The target is a Vibrio protein, or one domain of it, annotated as helping to release ligands from outer membrane proteins into the periplasm.

Target sequence: MTEKVVQEPVQQQQAAPANQSKGASAQPVMIDQPAFVSQPIQPRYPRSARKRGIEGVALYEVWLDANGNQIKQVLIESSGAQMLDVSALRAIKQWQFSPHISGGQKVAHRVQIPVRFKLDG

Starting binder: MEEVSKTVKGIEIRVTLIEEADGKLSGIFLEFVDKDGDELDDPIEILSEVPKEEAKLVLKALKKILEELQ

Modelled complex:
Amino acid sequence: MTEKVVQEPVQQQQAAPANQSKGASAQPVMIDQPAFVSQPIQPRYPRSARKRGIEGVALYEVWLDANGNQIKQVLIESSGAQMLDVSALRAIKQWQFSPHISGGQKVAHRVQIPVRFKLDG
Amino acid sequence: MEEVSKTVKGIEIRVTLIEEADGKLSGIFLEFVDKDGDELDDPIEILSEVPKEEAKLVLKALKKILEELQ
């Protein structure tokens, strides 16, 4: 009884079929890097934030339909200042995203975008 | 989310709704912006931590009020 061939070589294949049934997921896929139709405009640094030396990073998640149109924007992490969060959102809403292609088809997707406000002086 | 704004005598009044993760709402913010695009003051948080559907109703009411300004 050397080989107990009881080693079920199908273990990995069983996991693979279970993963494949996820194709009916309702949630759009997350993409690591955004793709833009044109260069995105920069957010305006609020005057009061600049005067007070306020800096931060607002992290937004943008939900995009199959054609790259924005469906919604969700604040994932505040910059710590409402005025920066508002300025970031205003700029994001003007950005034009490219469609994401998966399996030869345009698909809805999500992307997380950090918007950094930093003073160089 | 839809931005609502109205300009009165060269000052733009903006109302912005920010949605957070989990469908929780960050709040509704009011801004006053001059002709050069500079904020005249910090954003004013009108409402915070309200359900998304209630925030949308408030935004709709504010839009109606802003449309009535001269």

Every structure and outcome here reflects a computed view of the interface, not a lab measurement.

For the E39→L variant, the predicted strength of binding shrinks sharply against the starting binder, the first reference. The binder's loop residue E39 rests on target P46 and forms a salt bridge with target R90. Leucine cannot pair with arginine, and the variant finds no reliable pose, which suggests that this spot needs a polar or acidic group.

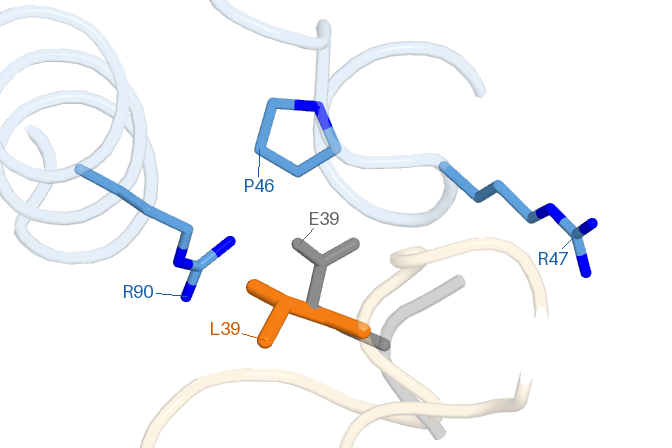
E39→L near target P46, R47 and R90, with the old side chain gray, the new one orange and target residues blue. Dashes in these pictures mark polar contacts in a single prediction; the text goes by what most predictions agree on, which may be fewer bonds.

If the binder is given P43→A, it is expected to bind the target worse. Loop residue P43 lies against target M83, and with alanine the complex becomes uncertain. Proline probably supplies both a nonpolar surface for the methionine and a stiffer loop.

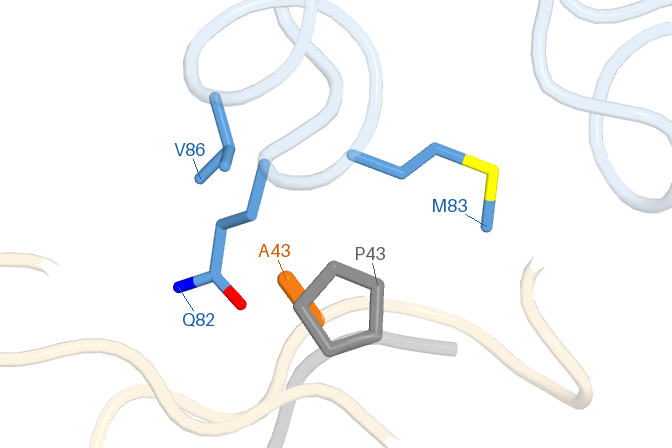
P43→A with target Q82, M83 and V86.

Modelled together, S26→A + G27→N + E31→Q + E45→Q in the binder greatly weaken binding. All sit on strands. S26 and G27 make no lasting contact, while E31 pairs with target R90 and E45 hydrogen-bonds to target Q82. No dependable pose emerges. Lost charge or crowding at the former glycine could contribute, but the swaps cannot be separated.

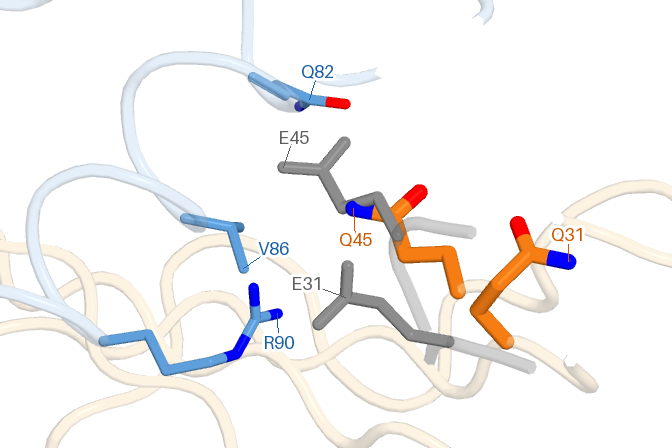
E31→Q + E45→Q laid onto the reference pose, with target Q82, V86 and R90.

With T16→H, the binder may well bind far less avidly, according to the prediction. T16, on the second strand, only grazes target L89, and the histidine variant has no convincing placement. So light a contact explains little, though a ring may be too bulky this close to the target's helix.

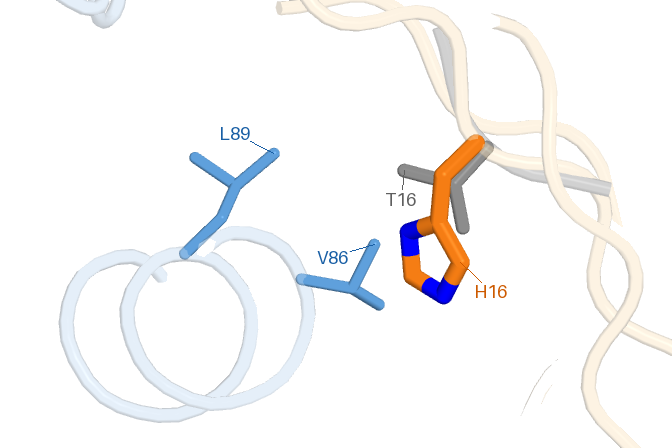
T16→H with target V86 and L89.

For the E31→M + G37→N + D38→E + L40→E variant, computed binding strength falls. In the reference, E31 pairs with target R90, the backbone of G37 and the carboxylate of D38 hold target R44, and L40 brushes target R47. The variant's position is unresolved. It removes a strand charge and reshapes an arginine-binding loop at once, so either could be responsible.

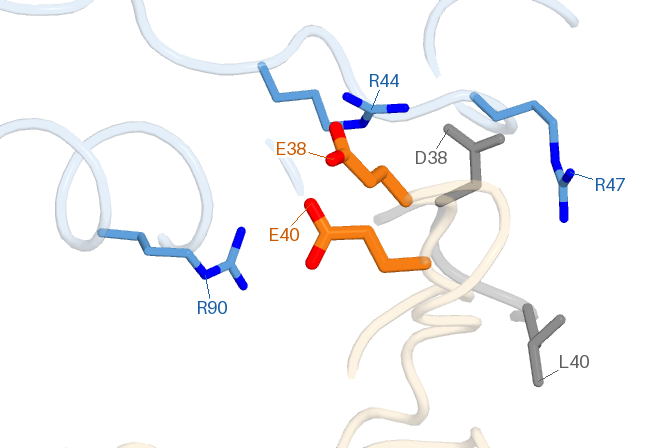
D38→E + L40→E laid onto the reference pose, with target R44, R47 and R90.

If the binder is given A21→M + F29→R + D42→N, it is predicted to bind much worse. Loop residue A21 skims target V74, L75 and I76, and strand residue F29 covers target Q82 and V86. D42, in a loop, hydrogen-bonds to target S48, pairs with target R52 and touches target M83. No trustworthy pose remains. A positive charge replacing the ring over a valine is one plausible cause.

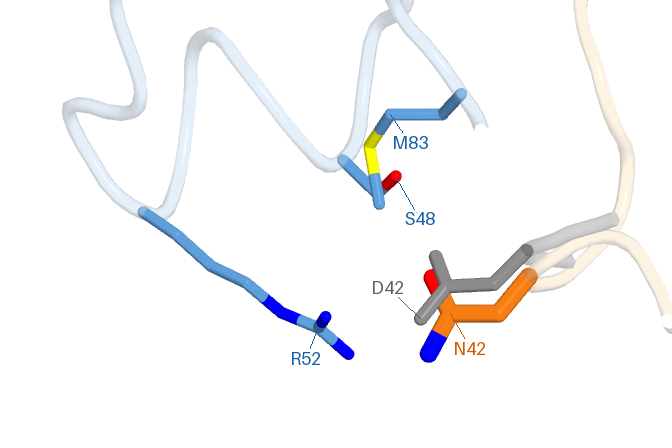
D42→N laid onto the reference pose, with target S48, R52 and M83.

In the prediction, I18→M + E19→P + E20→N + A21→P in the binder severely weaken binding. I18 nestles against target L75, D85 and V86, while E20 and A21 only skirt the target's strand. E19 forms a salt bridge with target K72 and a backbone hydrogen bond with target L75. Proline lacks an amide hydrogen and fits strands poorly, so disrupted backbone pairing may be why no settled pose appears.

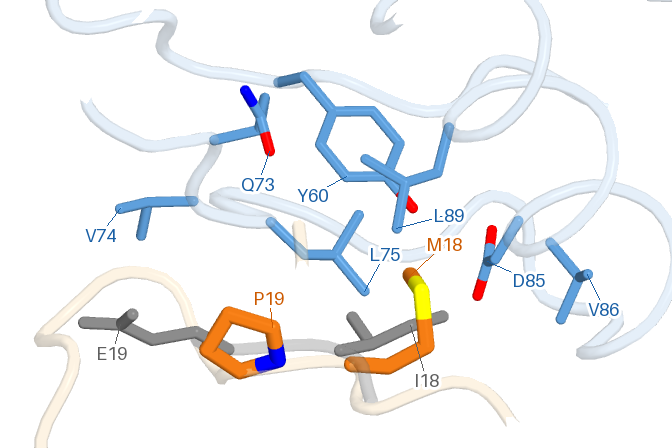
I18→M + E19→P laid onto the reference pose, with target residues including V74, L75, D85 and V86.

With E3→W + E20→T + F29→R, the binder is expected to bind far less avidly. E3, on the first strand, lies at the fringe of target R90 and K93, and E20 at the fringe of target V74 and L75. Arginine again replaces the ring on target Q82 and V86, and the pose is again uncertain. The repetition casts suspicion on R29 without isolating it.

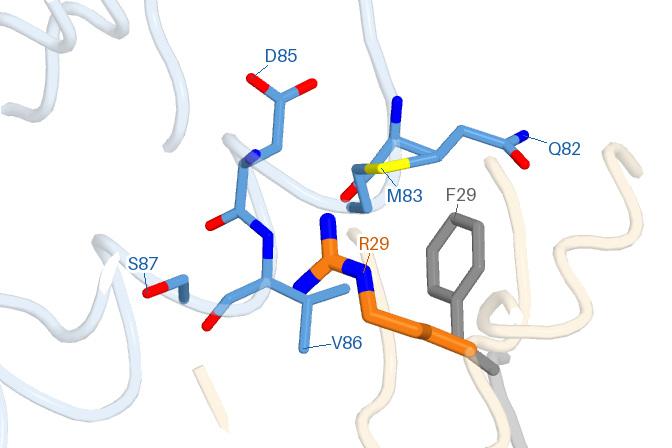
F29→R laid onto the reference pose, with target Q82, M83, D85 and V86.

For the E2→S + G23→M + F29→Y variant, the predicted strength of binding grows. Near the binder's N-terminus, S2 hydrogen-bonds to target K93, which E2 hardly reached. Y29 keeps an aromatic face on target Q82 and V86, and loop position 23 stays out of steady contact. Elsewhere, E3 gains a salt bridge with target R90, E19 meets target V74 and A21 settles on target I76. The binder seems to seat more closely, though no single swap can claim the credit. This variant becomes the reference.

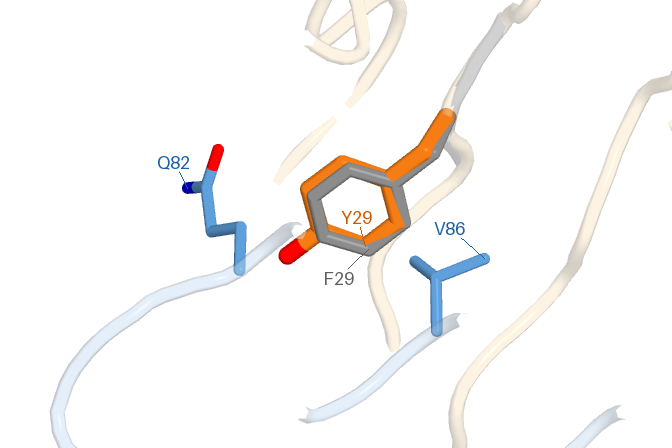
F29→Y with target Q82 and V86.

If the binder is given T16→I + I18→M + E20→N + E31→Q, it will likely bind much worse in the model. In the reference, T16 lightly touches target V86, L89 and R90, I18 fills the patch at target L75, D85 and V86, E20 leans on target L75, and E31 pairs with target R90. The variant cannot be placed reliably. Reshaping neighbouring side chains on the second strand may spoil the fit, but other causes remain open.

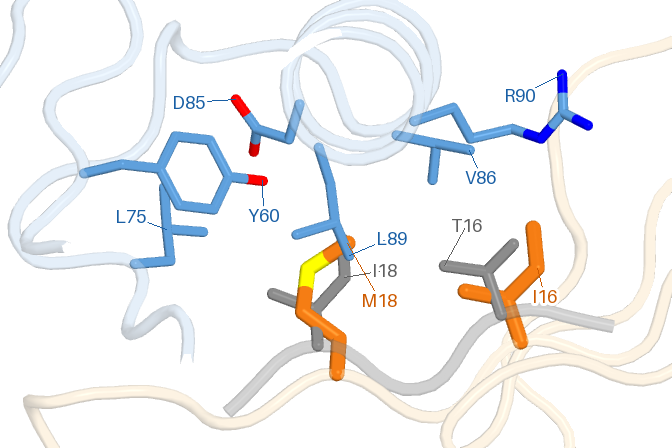
T16→I + I18→M with target residues including L75, D85, V86 and L89.

On its own, E39→D in the binder strengthens predicted binding. By now E39 only brushes target P46 and R47. Aspartate sits snugly against both and hydrogen-bonds to the backbone of target R47 and S48, as well as to the S48 side chain. Its own backbone also bonds to R47, and binder T16 gains a hydrogen bond to target R90. The shorter acid appears to cap the start of the target's helix, where backbone amides need an acceptor that leucine could not offer. D39 joins the reference.

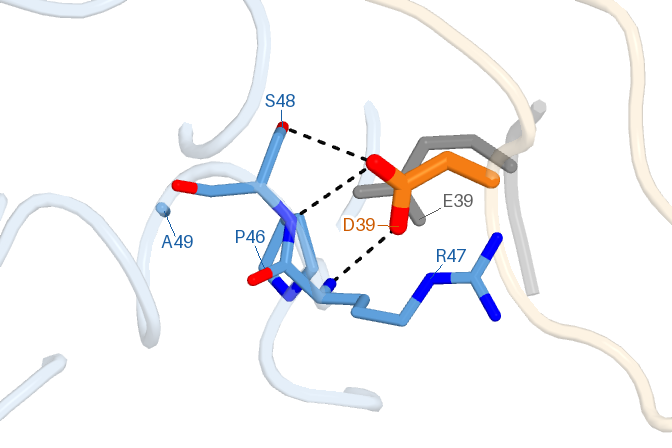
E39→D with target P46, R47, S48 and A49.

With E19→I + E20→N + D36→S + L40→F, the binder is predicted to bind less avidly. I19 keeps the backbone bond to target L75 but loses E19's contact with target V74, and N20 is as peripheral as E20. S36 gives up D36's backbone hydrogen bond to target R44, while F40 loses even L40's faint touch on target R47. A looser hold on the arginines may account for the decline.

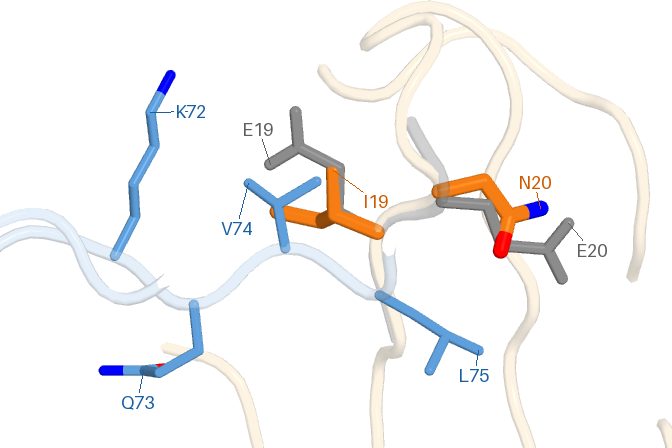
E19→I + E20→N with target K72, Q73, V74 and L75.

For the D42→V variant, modelled binding strength drops steeply. D42 pairs with target R52 and lies on target M83, whereas valine keeps no steady contact. Binder T16, D39 and P43 also lose their packing against target V86, R47 and M83, respectively. New contacts from M23 to target W63 and V74, and from D41 to target K51, do not compensate. Position 42 seems to need a polar side chain that can engage R52.

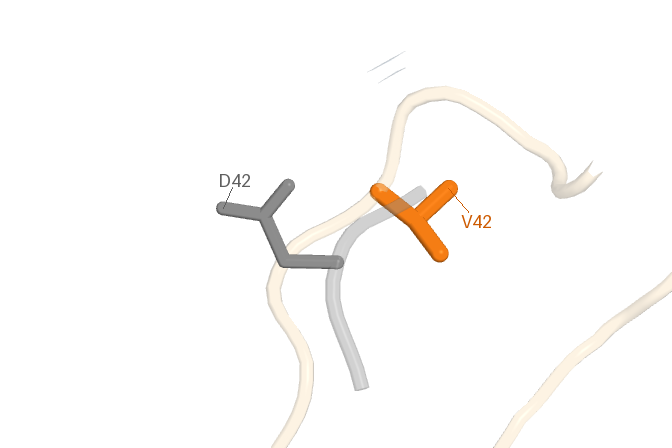
D42→V with the old binder laid onto the new pose, and no target residue close enough to draw.

If the binder is given G27→D + E31→Q + D42→Q, it is expected to bind far worse. The swaps remove the salt bridges from E31 to target R90 and from D42 to target R52, and put a charge at a strand glycine with no lasting target contact. No credible pose results. The combined losses or a disturbed binder fold could explain this.

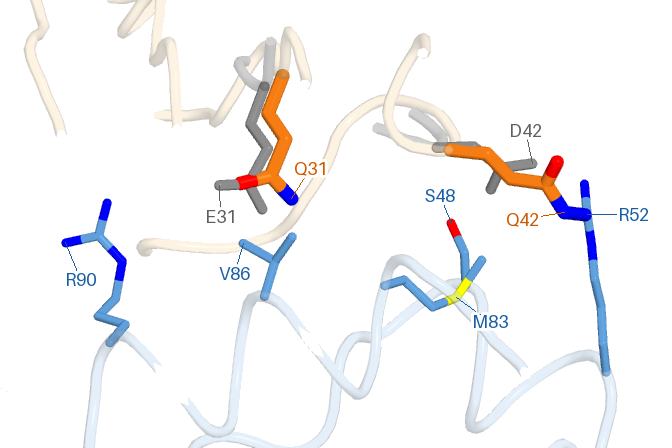
E31→Q + D42→Q with target S48, R52, M83, V86 and R90.

As computed, E19→V + S26→A + D42→Q in the binder strengthen binding. V19 preserves the backbone bond to target L75 while giving up contact with target V74, and A26, like S26, stays clear of the target. Q42 loses the touch on target M83 but holds target R52 through a hydrogen bond, so a charge there appears dispensable. Binder M23 now lies on target W63 and V74, a nonpolar gain that may outweigh T16's lost bond to target R90. All three swaps pass into the reference.

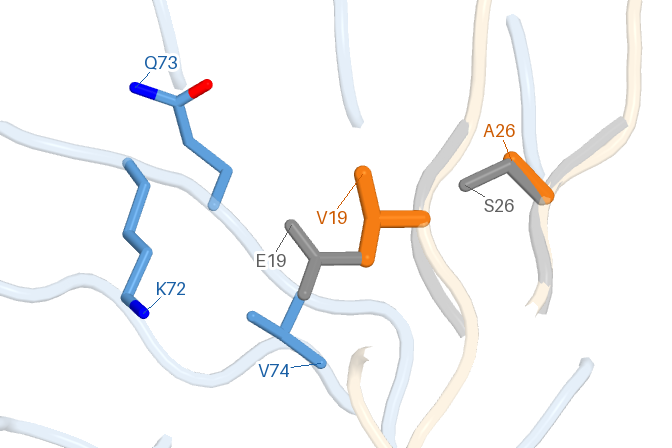
E19→V + S26→A with target K72, Q73 and V74.

With E20→L + E31→Q + S48→K + E49→K, the binder may well bind more avidly, the prediction suggests. L20 just grazes target V74 and L75, as E20 did. Q31 gives up the salt bridge with target R90 and only skims target V86. Positions 48 and 49, on the binder's fourth strand, make no steady contact before or after. These contacts do not explain the gain, but they show that E31's salt bridge is optional here, perhaps because binder E3 also pairs with R90. This variant is the new reference.

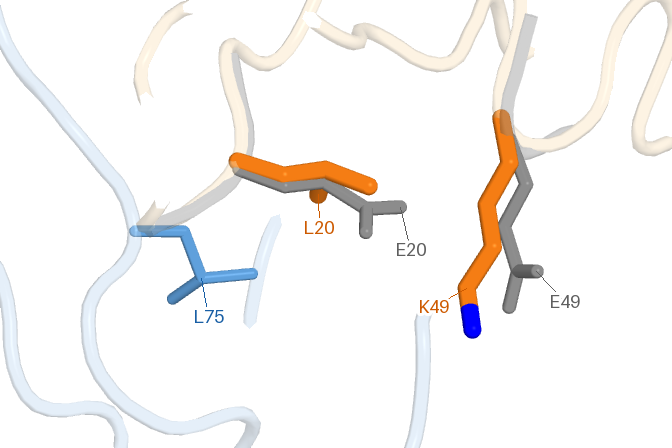
E20→L + E49→K with target L75.

For the S2→Q + Y29→H + D41→E variant, the predicted strength of binding shrinks greatly. Q2 loses S2's hydrogen bond to target K93, and E41 loses the salt bridge that loop residue D41 now makes with target R52. H29 stays on target Q82 and V86 and adds a hydrogen bond to Q82. Binder I18 and Q42 gain contact with target L89 and M83, respectively, but D39 loses its packing on target P46 and its backbone bonds with target R47. The longer side chains at 2 and 41 may unseat these polar anchors.

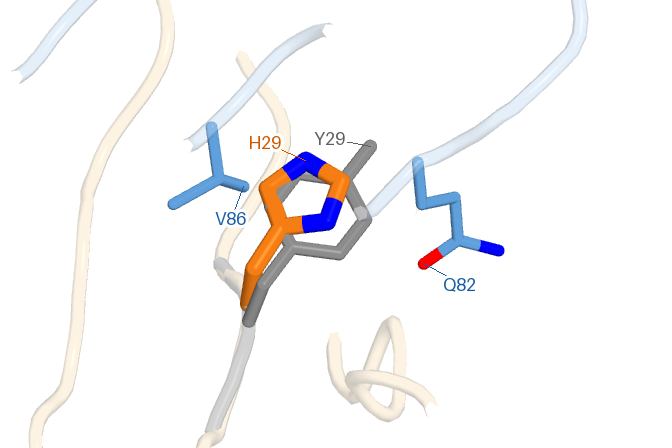
Y29→H with target Q82 and V86.

The best design is therefore the reference that took on E20→L + E31→Q + S48→K + E49→K, which also carries E2→S + E19→V + G23→M + S26→A + F29→Y + E39→D + D42→Q. Its interface is modelled with confidence, and its predicted binding is far better than the starting binder's.

Final binder: MSEVSKTVKGIEIRVTLIVLADMKLAGIYLQFVDKDGDDLDQPIEILKKVPKEEAKLVLKALKKILEELQ

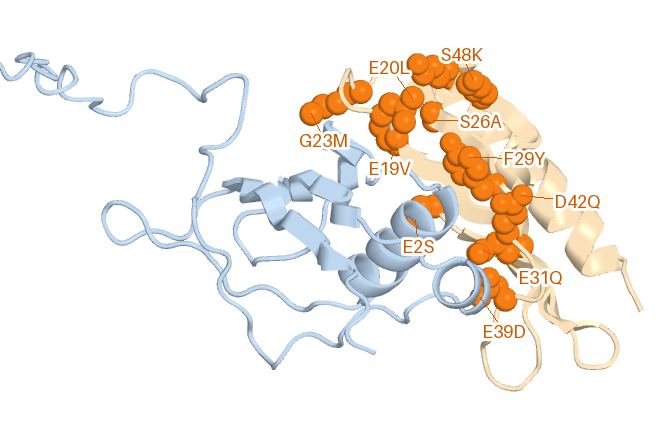
The final complex, with the target pale blue, the binder pale orange and side chains that differ from the start as orange spheres.

The predictions favor an acidic, polar binder loop against the target's arginines. Binder D34 and D38 pair with target R47, D38 and the backbones of D36 and G37 hold target R44, and D41 and Q42 engage target R52. The clearest single gain is a short acid at 39, bonding to target R47 and S48. Position 42 appears to need a hydrogen-bonding side chain, and 43 a proline against target M83.

Beside that loop, the predictions favor nonpolar cover for target L75 and V86, with a small residue at binder position 16, isoleucine at 18 and tyrosine or phenylalanine at 29. Binder positions 19 and 21 pair their backbones with target L75, and M23 covers target W63 and V74. Binder S2, E3 and E45 add polar links to target K93, R90 and Q82, respectively.

The single swaps to avoid are histidine at 16, leucine at 39, valine at 42 and alanine at 43. Arginine at 29, methionine at 18, prolines at 19 and 21 and replacements for G27 are also disfavored, though only on the evidence of combined swaps.